The target is a VOC family protein from Alphaproteobacteria, possibly a single domain of it: MTAGLGRLILYTHRLEATAAFYSRYFGYEVHRQDGDRIVELRPPASGAVLMLHPAAKGQRQGQSLVKLVFDVKDVEAFCAAAKADGLTFGPIHKAEGYLFANAKDPSGNSISVSSRAFAQGSEKAG

The starting design is a nanobody (VHH) of 114 residues: QVQLVESGGGLVQAEGSLRLSCLVSGDTSSIGVAGWYRQAPGKQREFVARIGMDGTTYYADSVRGRFTISKDNSKKTLYLQMGSLQPEDTAVYYCRLYSPKSYWGQGTQVTVSS

Co-folded model of the target and the binder:
């Protein structure tokens, strides 16, 4: 048995806004437990759990070189629907056989929506 | 304020079909990420289907291949086409919008007789 990447901890000063963001745009289930300062965002299908943890007083938002990439089949449709709902992605970038676009969550974390996972040659181009 | 009203439930024989509708009204520009859940008597509410921002669909294993979720943003209506219904599909079916807070309908009863 090998260990998989099960959880990512996002330290945030904007816990409620960040939870609402992932639920609204990506369908994450918000789970809270009494006495626990962590909010778990469970993925709607597969993927790692996102754990929102209150940031320490001195921790700054948006300092990570890490980007959260969400697999979507239709990047253009996703970005258009998100814009109508209040989230504007940057320009749609065309790569070899797939599209992607970038945005930030309310905590300043970098995110992308990408169709790379659904590209026909993705595993061969690897 | 957003309200969700399910319709289309009822009594159907096994192997039959039903189409559920969920009308979304109130202060919303689009349906966004939305889904269907169900709760059988004495059971926990369980996930049935979800449709994402880009229209991509997701299904519980128990309904994959038999149910189809769709949405019509111009009519602000979410649908669940249910085919090959079995007695174990008997439940109250709820529609849901995910954000900025979860909105739930009051539910529609589906009863599948053998």
């Amino acid at each position: 048995m090998t260990a998989g990447l099960g959880r990512l901890i996002l330290y945030t000063h904007r816990l409620e806004a960040t939870a609402a963001f992932y639920s609204r745009y990506f369908g994450y289930e918000v789970h809270r437990q009494d006495g626990d300062r962590i909010v778990e965002l469970r993925p709607p299908a597969s993927g790692a759990v996102l754990m929102l943890h209150p940031a320490a007083k001195g921790q700054r938002q948006g300092q990570s070189l890490v980007k959260l990439v969400f697999d979507v089949k239709d990047v253009e449709a996703f970005c258009a629907a998100a814009k109508a709902d209040g989230l504007t992605f940057g320009p749609i970038h065309k790569a070899e056989g797939y599209l992607f676009a970038n945005a930030k969550d309310p905590s300043g974390n970098s995110i992308s929506v990408s169709s790379r996972a659904f590209a026909q040659g993705s595993e061969k181009a690897g | 304020q957003v309200q969700l009203v399910e319709s289309g439930g009822g009594l159907v024989q096994a192997e039959g079909s039903l189409r559920l509708s969920c009308l979304v009204s109130g202060d919303t520009s689009s349906i966004g990420v939305a889904g269907w859940y169900r709760q059988a008597p004495g059971k926990q509410r369980e996930f049935v289907a979800r449709i994402g921002m880009d229209g991509t669909t997701y299904y519980a294993d128990s309904v994959r291949g038999r149910f189809t979720i769709s949405k019509d943003n111009s009519k602000k209506t979410l649908y669940l086409q249910m085919g090959s219904l079995q007695p174990e599909d008997t439940a109250v079916y709820y529609c849901r919008l995910y954000s900025p807070k979860s909105y739930w309908g009051q539910g529609t009863q589906v009863t599948v007789s053998s």

Residues are numbered sequentially along each chain, without an antibody numbering scheme. Structures and outcomes alike are computed, not measured: each effect comes from comparing modelled interfaces.

The site spans two helical stretches of the target, Ala20 to Phe26 and Ala77 to Asp85, along with strand residue Glu29 and loops containing Gly27, Pro44 and Lys73. In the starting model, the nanobody's Met53 lies against the target's Tyr25, Phe78, Ala81 and Ala82, while its Tyr37, Arg50 and Arg96 converge on the target's Glu29. Each trial mutates the working design, the best nanobody so far.

Q: In trial 1, is the D54F variant predicted to bind less well than the working design?

A: Yes, much weaker binding is predicted. Asp54, in CDR2, hydrogen-bonds to the backbone of the target's Lys73 and Asp74 and rests against Ala77 and Phe78. Phenylalanine is bulkier and its side chain cannot hydrogen-bond, which may be why the variant finds no reliable placement. Asp54 stays.

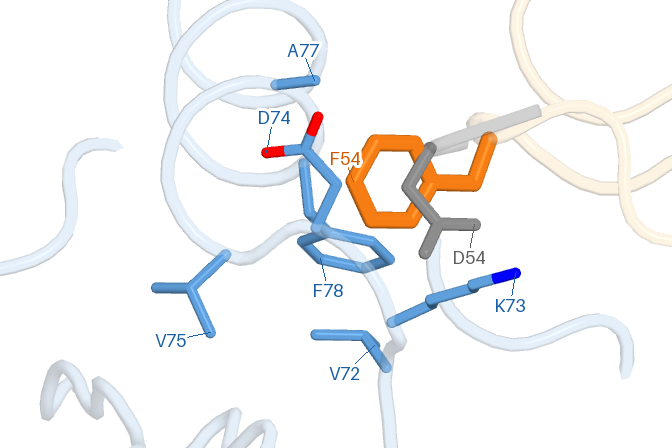
D54F beside the target's Lys73, Asp74, Ala77 and Phe78, with the old side chain gray, the new one orange and target residues blue. Dashes in these pictures mark polar contacts in a single prediction; the text counts only contacts that most of the models share.

Q: What is the expected binding outcome of S29D+R50H+M53L+R96G in trial 2?

A: Probably greatly diminished binding, so the set is dropped. Arg50 in CDR2 and Arg96 in CDR3 both form salt bridges with the target's Glu29, which histidine and glycine are unlikely to replace. The nanobody's Ser29 hydrogen-bonds to the target's Ala84 backbone, and branched leucine may fit the hydrophobic patch differently from flexible Met53. The variant's position is uncertain, and no single mutation can be blamed.

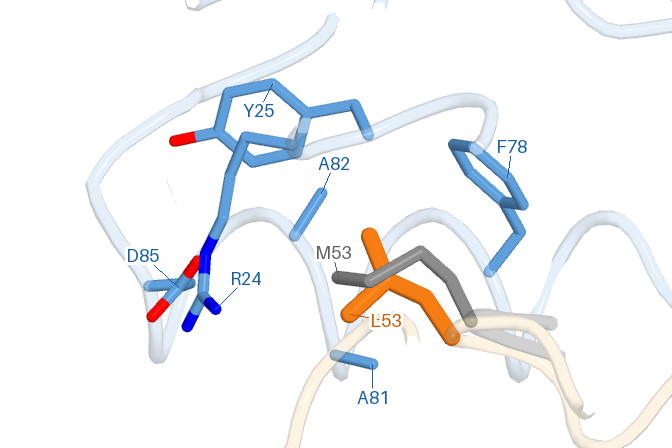
M53L, laid onto the earlier design's pose, near the target's Tyr25, Phe78, Ala81 and Ala82.

Q: Describe the change in predicted affinity resulting from V33A+S99G in trial 3.

A: Predicted affinity falls sharply. Val33, in CDR1, sits against the target's Tyr25 and Gly27, while Ser99, in CDR3, hydrogen-bonds with the target's Ala20 and Arg24. Both side chains shrink and no dependable complex emerges. Lost hydrophobic contact at position 33 is plausible, but this pair cannot separate the effects. Neither is kept.

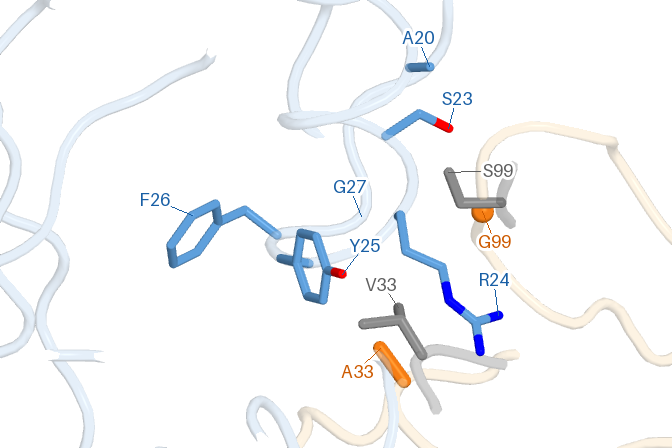
V33A and S99G with the target's Ala20, Arg24, Tyr25 and Gly27.

Q: In trial 4, is it correct to say that the S30T variant outperforms the working design in predicted binding?

A: Yes, it does, and becomes the working design. In CDR1, Ser30 only grazes the target's Arg24 and Asp85, and Thr30 only grazes Ala84 and Asp85, so these contacts explain little. Elsewhere, the nanobody's Tyr98 gains a hydrogen bond to the target's Glu29, and Arg50 replaces Val33 against the target's Gly27. The added methyl group may act indirectly, through a small shift in the fit.

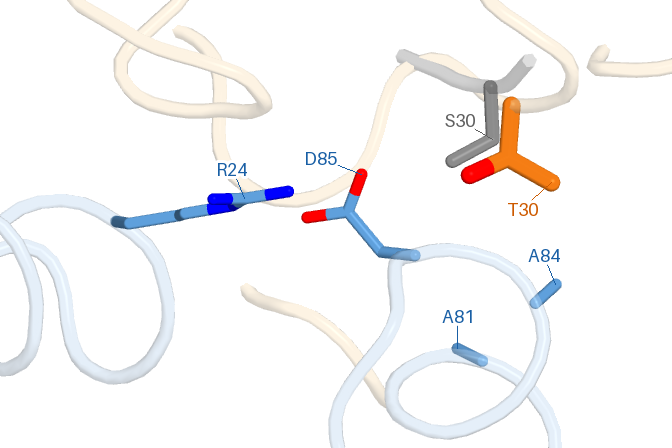
S30T near the target's Arg24, Ala84 and Asp85.

Q: In trial 5, is weaker binding expected from S99R?

A: Yes, weaker binding is expected. In the working design, Ser99 makes only glancing contact with the target's Arg24 and Asp85. Arginine brings a positive charge close to that of Arg24, and the nanobody's Arg50 loses touch with the target's Gly27. Repulsion is the likely cause, and Ser99 stays.

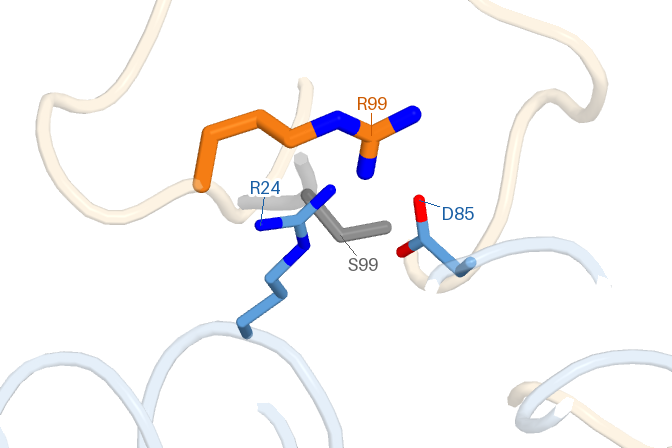
S99R with the target's Arg24 and Asp85.

Q: What binding outcome is expected from T28I in trial 6?

A: Probably far poorer binding, and the mutation is set aside. Thr28, in CDR1, has no lasting contact with the target, yet exchanging its hydroxyl for a larger, nonpolar group leaves the nanobody without a convincing placement. The contacts do not explain this.

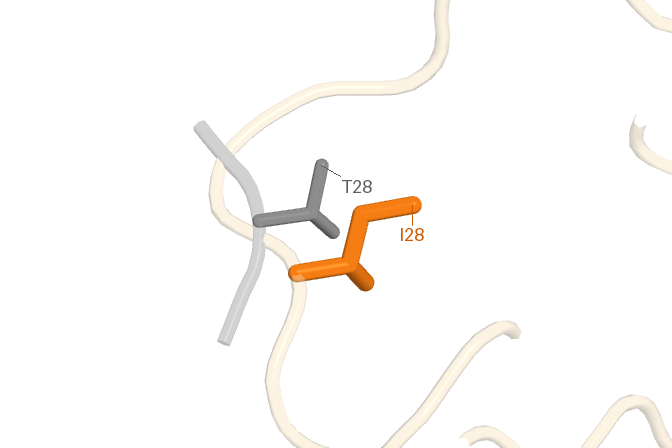
T28I, with no target residue close enough to be drawn.

Q: How does predicted affinity change with V33T in trial 7?

A: It falls steeply. Val33 rests on the target's Tyr25. Threonine has nearly the same shape but trades a methyl for a hydroxyl, and the modelled complex becomes unreliable. This suggests that the position needs a nonpolar surface against the ring. Val33 stays.

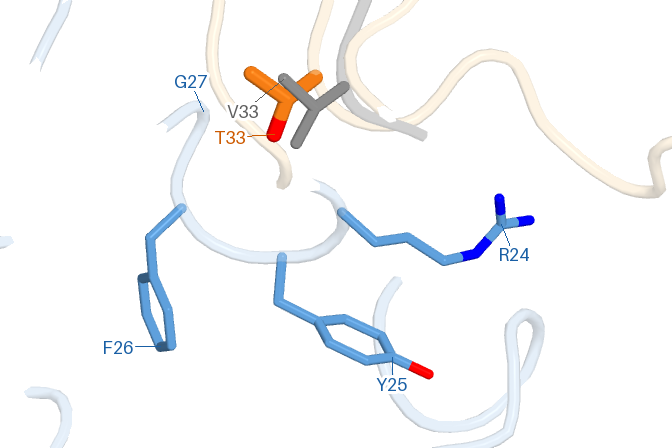
V33T beside the target's Tyr25 and Gly27.

Q: In trial 8, is the Y58W+Y98K variant predicted to outperform the working design?

A: No, it underperforms badly and is discarded. Tyr58, in CDR2, lies against the target's Ala45. Tyr98, in CDR3, covers the target's Ser23 and Gly27 and hydrogen-bonds to its Glu29. Tryptophan adds bulk, and lysine, though opposite in charge to Glu29, lacks tyrosine's flat ring. Either could be responsible for the absence of a trustworthy pose.

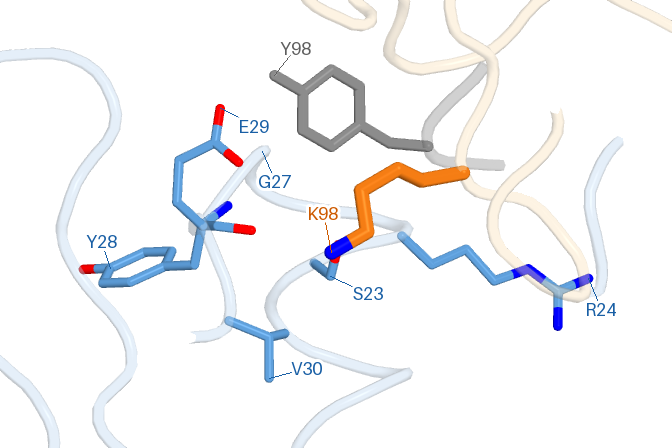
Y98K, laid onto the earlier design's pose, near the target's Ser23, Gly27 and Glu29.

Q: In trial 9, is the T28I+S29P+T56S+Y58D variant expected to bind less well?

A: No; better binding is expected, and all four mutations are carried forward. In CDR1, Ile28 now brushes the target's Arg24, and Pro29 trades serine's hydrogen bond to the target's Ala84 for contact with Asp85. Neighbouring Thr30 gains hydrogen bonds to Arg24 and Asp85 and settles against Ala84.

In CDR2, Ser56 gives up a faint contact with the target's Lys73, and Asp58 keeps only a trace of tyrosine's contact with Ala45. The nanobody's Arg50 and Tyr98 lose their bonds to the target's Glu29, and Arg50 also leaves Gly27. Proline may hold CDR1 in a useful shape, but no mutation is isolated here. T28I, so damaging alone, is evidently tolerated in this company.

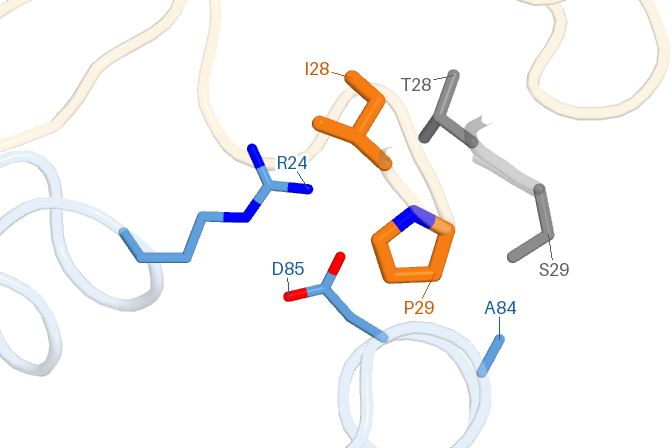
T28I and S29P with the target's Arg24, Ala84 and Asp85.

Q: What is the expected binding outcome of T30S in trial 10?

A: Probably unchanged binding, so Thr30 stays. Serine loses the contact with the target's Ala84, but keeps the hydrogen bonds to Arg24 and Asp85 and adds another to Arg24. With the loop as it now stands, the shared hydroxyl seems to matter more than the methyl.

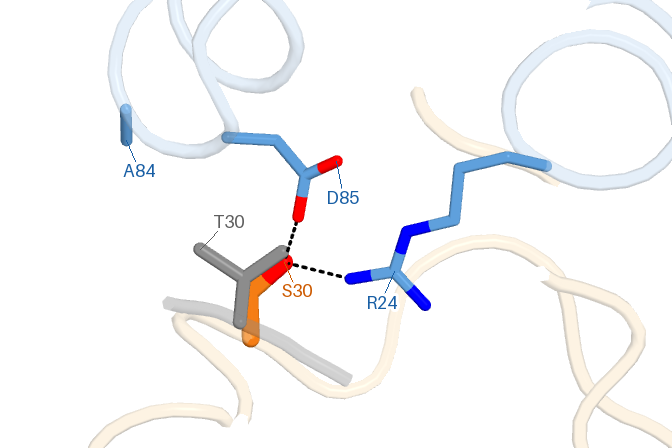
T30S among the target's Arg24, Ala84 and Asp85.

Q: Describe the change in predicted affinity from T30I+I31E+D54E+Y98L in trial 11.

A: Predicted affinity drops a long way, and nothing is kept. Isoleucine removes the Thr30 hydroxyl near the target's Asp85. Glutamate puts a charge at Ile31, whose backbone bonds to the target's Arg24. Glu54 keeps aspartate's charge but may be too long for the target's Lys73 and Asp74 backbone, and Leu98 removes the ring lying on its Gly27. With no settled pose, these possibilities cannot be told apart.

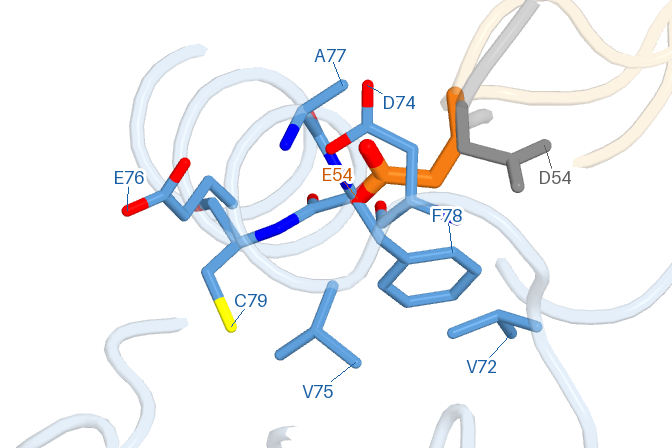
D54E, laid onto the earlier design's pose, near the target's Asp74, Ala77 and Phe78.

Q: In trial 12, is it correct to say that R50K+D58E improves predicted binding?

A: No, it underperforms by a wide margin and is dropped. Lys50 still lies against the target's Pro44 but loses arginine's hydrogen bond to that backbone. Glu58 makes fuller contact with the target's Ala45, and framework Phe47 reaches Pro44. However, Thr30 leaves the target's Ala84 and Ser99 loses its backbone bond to the target's Ser23. Arginine's broad hydrogen-bonding head may matter beyond its charge, though neither mutation is tested alone.

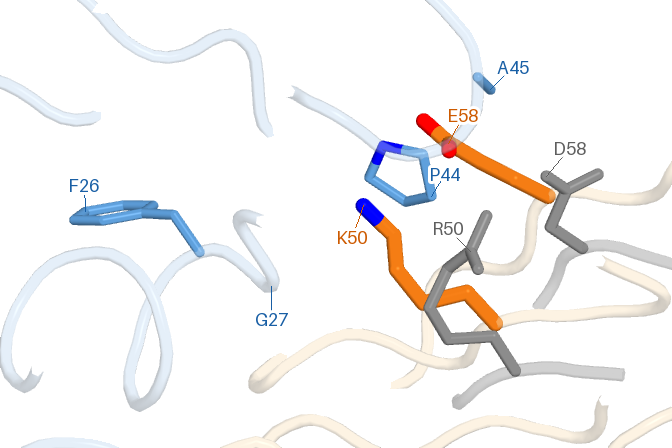
R50K and D58E near the target's Gly27, Pro44 and Ala45.

Q: In trial 13, is weaker binding predicted for V33Y+D54R?

A: Yes, predicted binding is far weaker. Tyrosine puts a large ring where Val33 fits against the target's Tyr25 and Gly27. Arginine lengthens position 54 and reverses its charge, where aspartate bonds to the target's Lys73 and Asp74 backbone. Crowding at either spot could explain why no credible complex forms. Both are discarded.

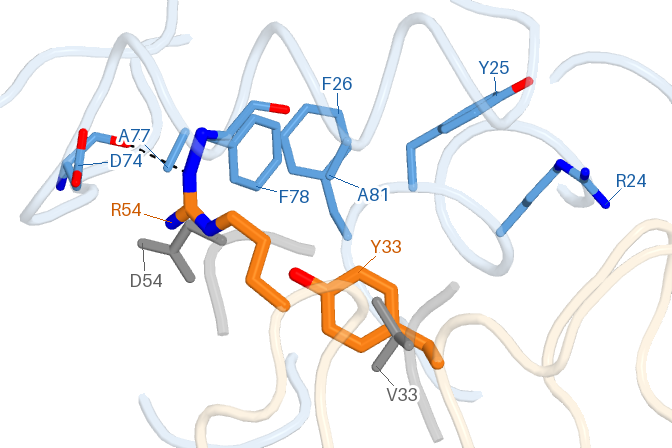
V33Y and D54R with the target's Tyr25, Asp74, Ala77 and Phe78.

Q: What binding outcome is expected from D54P in trial 14?

A: Probably severely diminished binding. Proline is compact, but it cannot reproduce aspartate's side-chain hydrogen bonding at the target's Lys73 and Asp74, and it constrains the CDR2 backbone. The nanobody's placement becomes doubtful, suggesting that small size is not enough here. Asp54 stays.

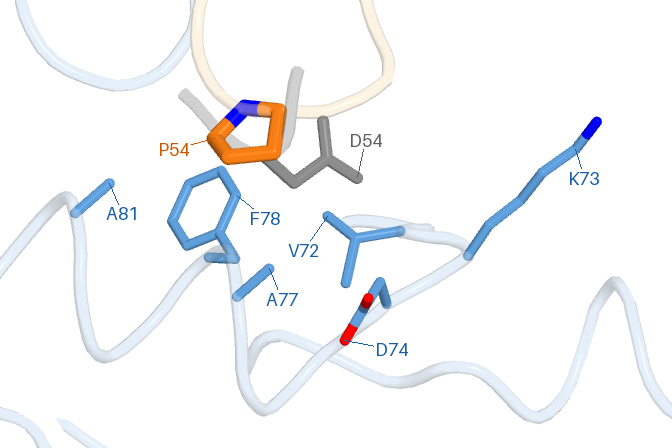
D54P beside the target's Lys73, Asp74, Ala77 and Phe78.

Q: How does predicted affinity respond to I28L+T30K+G32Y+R50G in trial 15?

A: It falls heavily, and the set is dropped. Ile28 and Gly32 only skim the target's Arg24. Leucine is a mild change, but tyrosine adds considerable bulk. Lys30 replaces a hydrogen-bonding hydroxyl with a positive charge near both the target's Asp85 and its Arg24, while Gly50 removes the side chain that meets its Pro44. No clear pose remains to show which matters most.

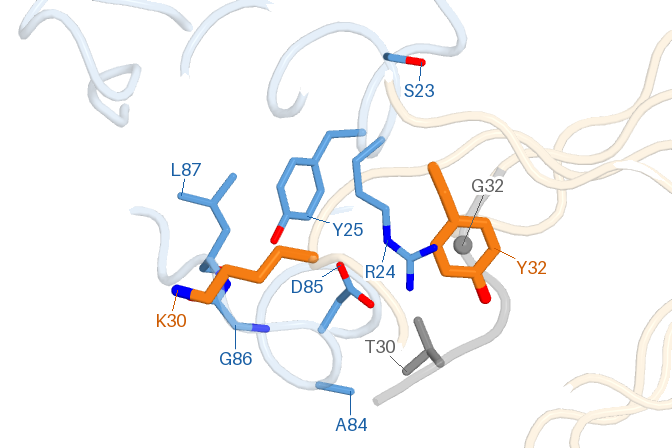
T30K and G32Y, laid onto the earlier design's pose, near the target's Arg24, Tyr25, Ala84 and Asp85.

Q: In trial 16, is the P29Y+D54Y variant predicted to outperform the working design?

A: No, it falls far short and is not kept. Pro29 rests on the target's Asp85, and Asp54 bonds to the target's Lys73 and Asp74 backbone. With tyrosine at both positions, the complex cannot be modelled with any assurance. This agrees with the result for phenylalanine at 54, although losing the proline may contribute.

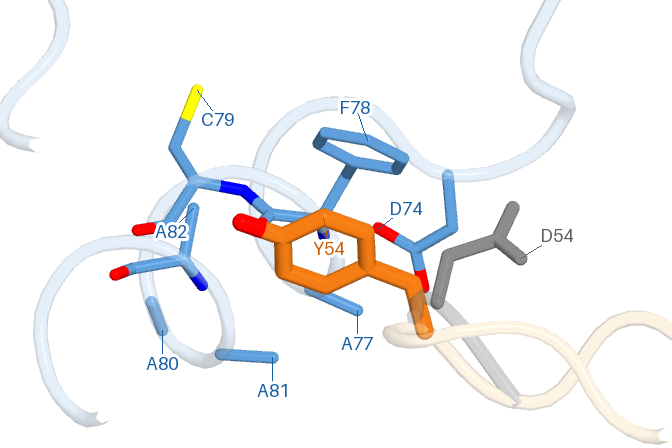
D54Y, laid onto the earlier design's pose, near the target's Asp74, Ala77, Phe78 and Ala81.

Q: In trial 17, is the P100I variant predicted to bind less well?

A: No, comparable binding is predicted, and Pro100 stays. This CDR3 proline touches the target's Ala20. Isoleucine extends the contact to Glu16 and Ala19, and Thr30 gains a hydrogen bond to the target's Arg24. The extra contact brings no clear gain, perhaps because it lies at the rim of the site.

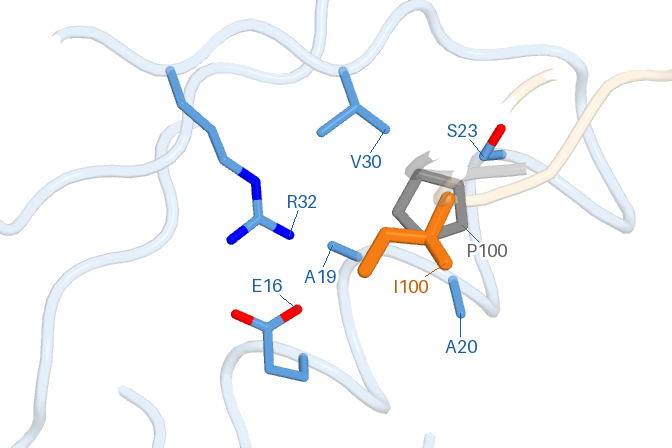
P100I near the target's Glu16, Ala19 and Ala20.

Q: What is the expected binding outcome of S99G+K101G in trial 18?

A: Probably improved binding, and both mutations are kept. Gly99 preserves serine's backbone hydrogen bond to the target's Ser23, and position 101 has no persistent target contact before or after. The gains lie elsewhere: Tyr98 hydrogen-bonds to the target's Arg24 and Glu29, and Met53 reaches its Asp85. Added flexibility or the loss of a positive charge may help CDR3 settle, though the credit belongs to the pair. The result also casts suspicion on V33A in trial 3, although the surrounding sequence has since changed.

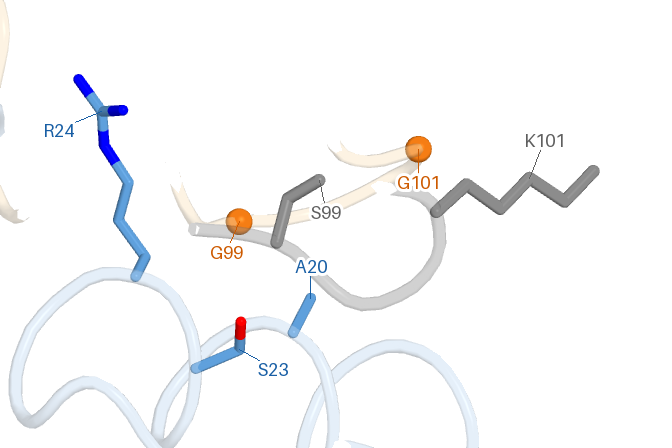
S99G and K101G with the target's Ala20, Ser23 and Arg24.

The best design overall carries T28I+S29P+S30T+T56S+Y58D+S99G+K101G. It has a confidently modelled interface and is predicted to bind far better than the starting nanobody.

Its sequence is: QVQLVESGGGLVQAEGSLRLSCLVSGDIPTIGVAGWYRQAPGKQREFVARIGMDGSTDYADSVRGRFTISKDNSKKTLYLQMGSLQPEDTAVYYCRLYGPGSYWGQGTQVTVSS

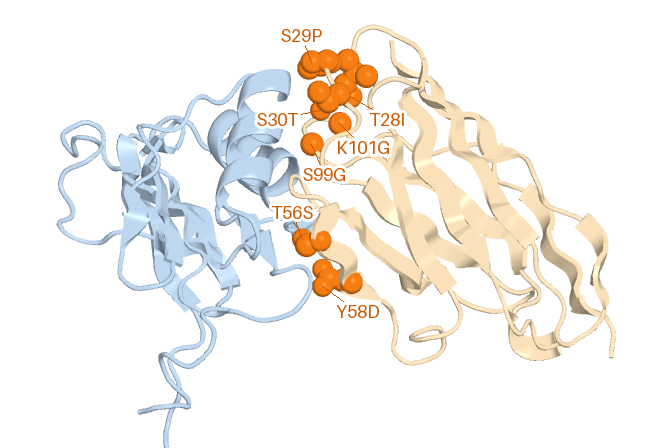
The whole final complex, with the target pale blue, the nanobody pale orange and side chains that differ from the start as orange spheres.

For this target, the predictions favor a nonpolar centre with closely fitted polar groups around it. The nanobody's Val33 covers the target's Tyr25 and Gly27, and even threonine is a poor substitute. Met53 fills the target's patch of Tyr25, Phe78, Ala81 and Ala82, though it was never changed alone. Beside it, the predictions favor aspartate at 54: every variant replacing it fares far worse, even though the final model shows it only resting on the target's Ala77 and Phe78, without the earlier hydrogen bonds.

The target's Glu29 is met by positive charges and hydrogen-bond donors, namely the nanobody's Arg50, Arg96, Tyr37 and Tyr98. At the target's Arg24 and Asp85, the predictions favor a small hydroxyl side chain at nanobody position 30, preceded in the best design by Ile28 and Pro29. In CDR3, they favor glycines at 99 and 101, introduced together.

They disfavor a positive charge at 99 near the target's Arg24, a polar group at 33, and a ring or proline at 54. They also give little reward for extra contact at position 100.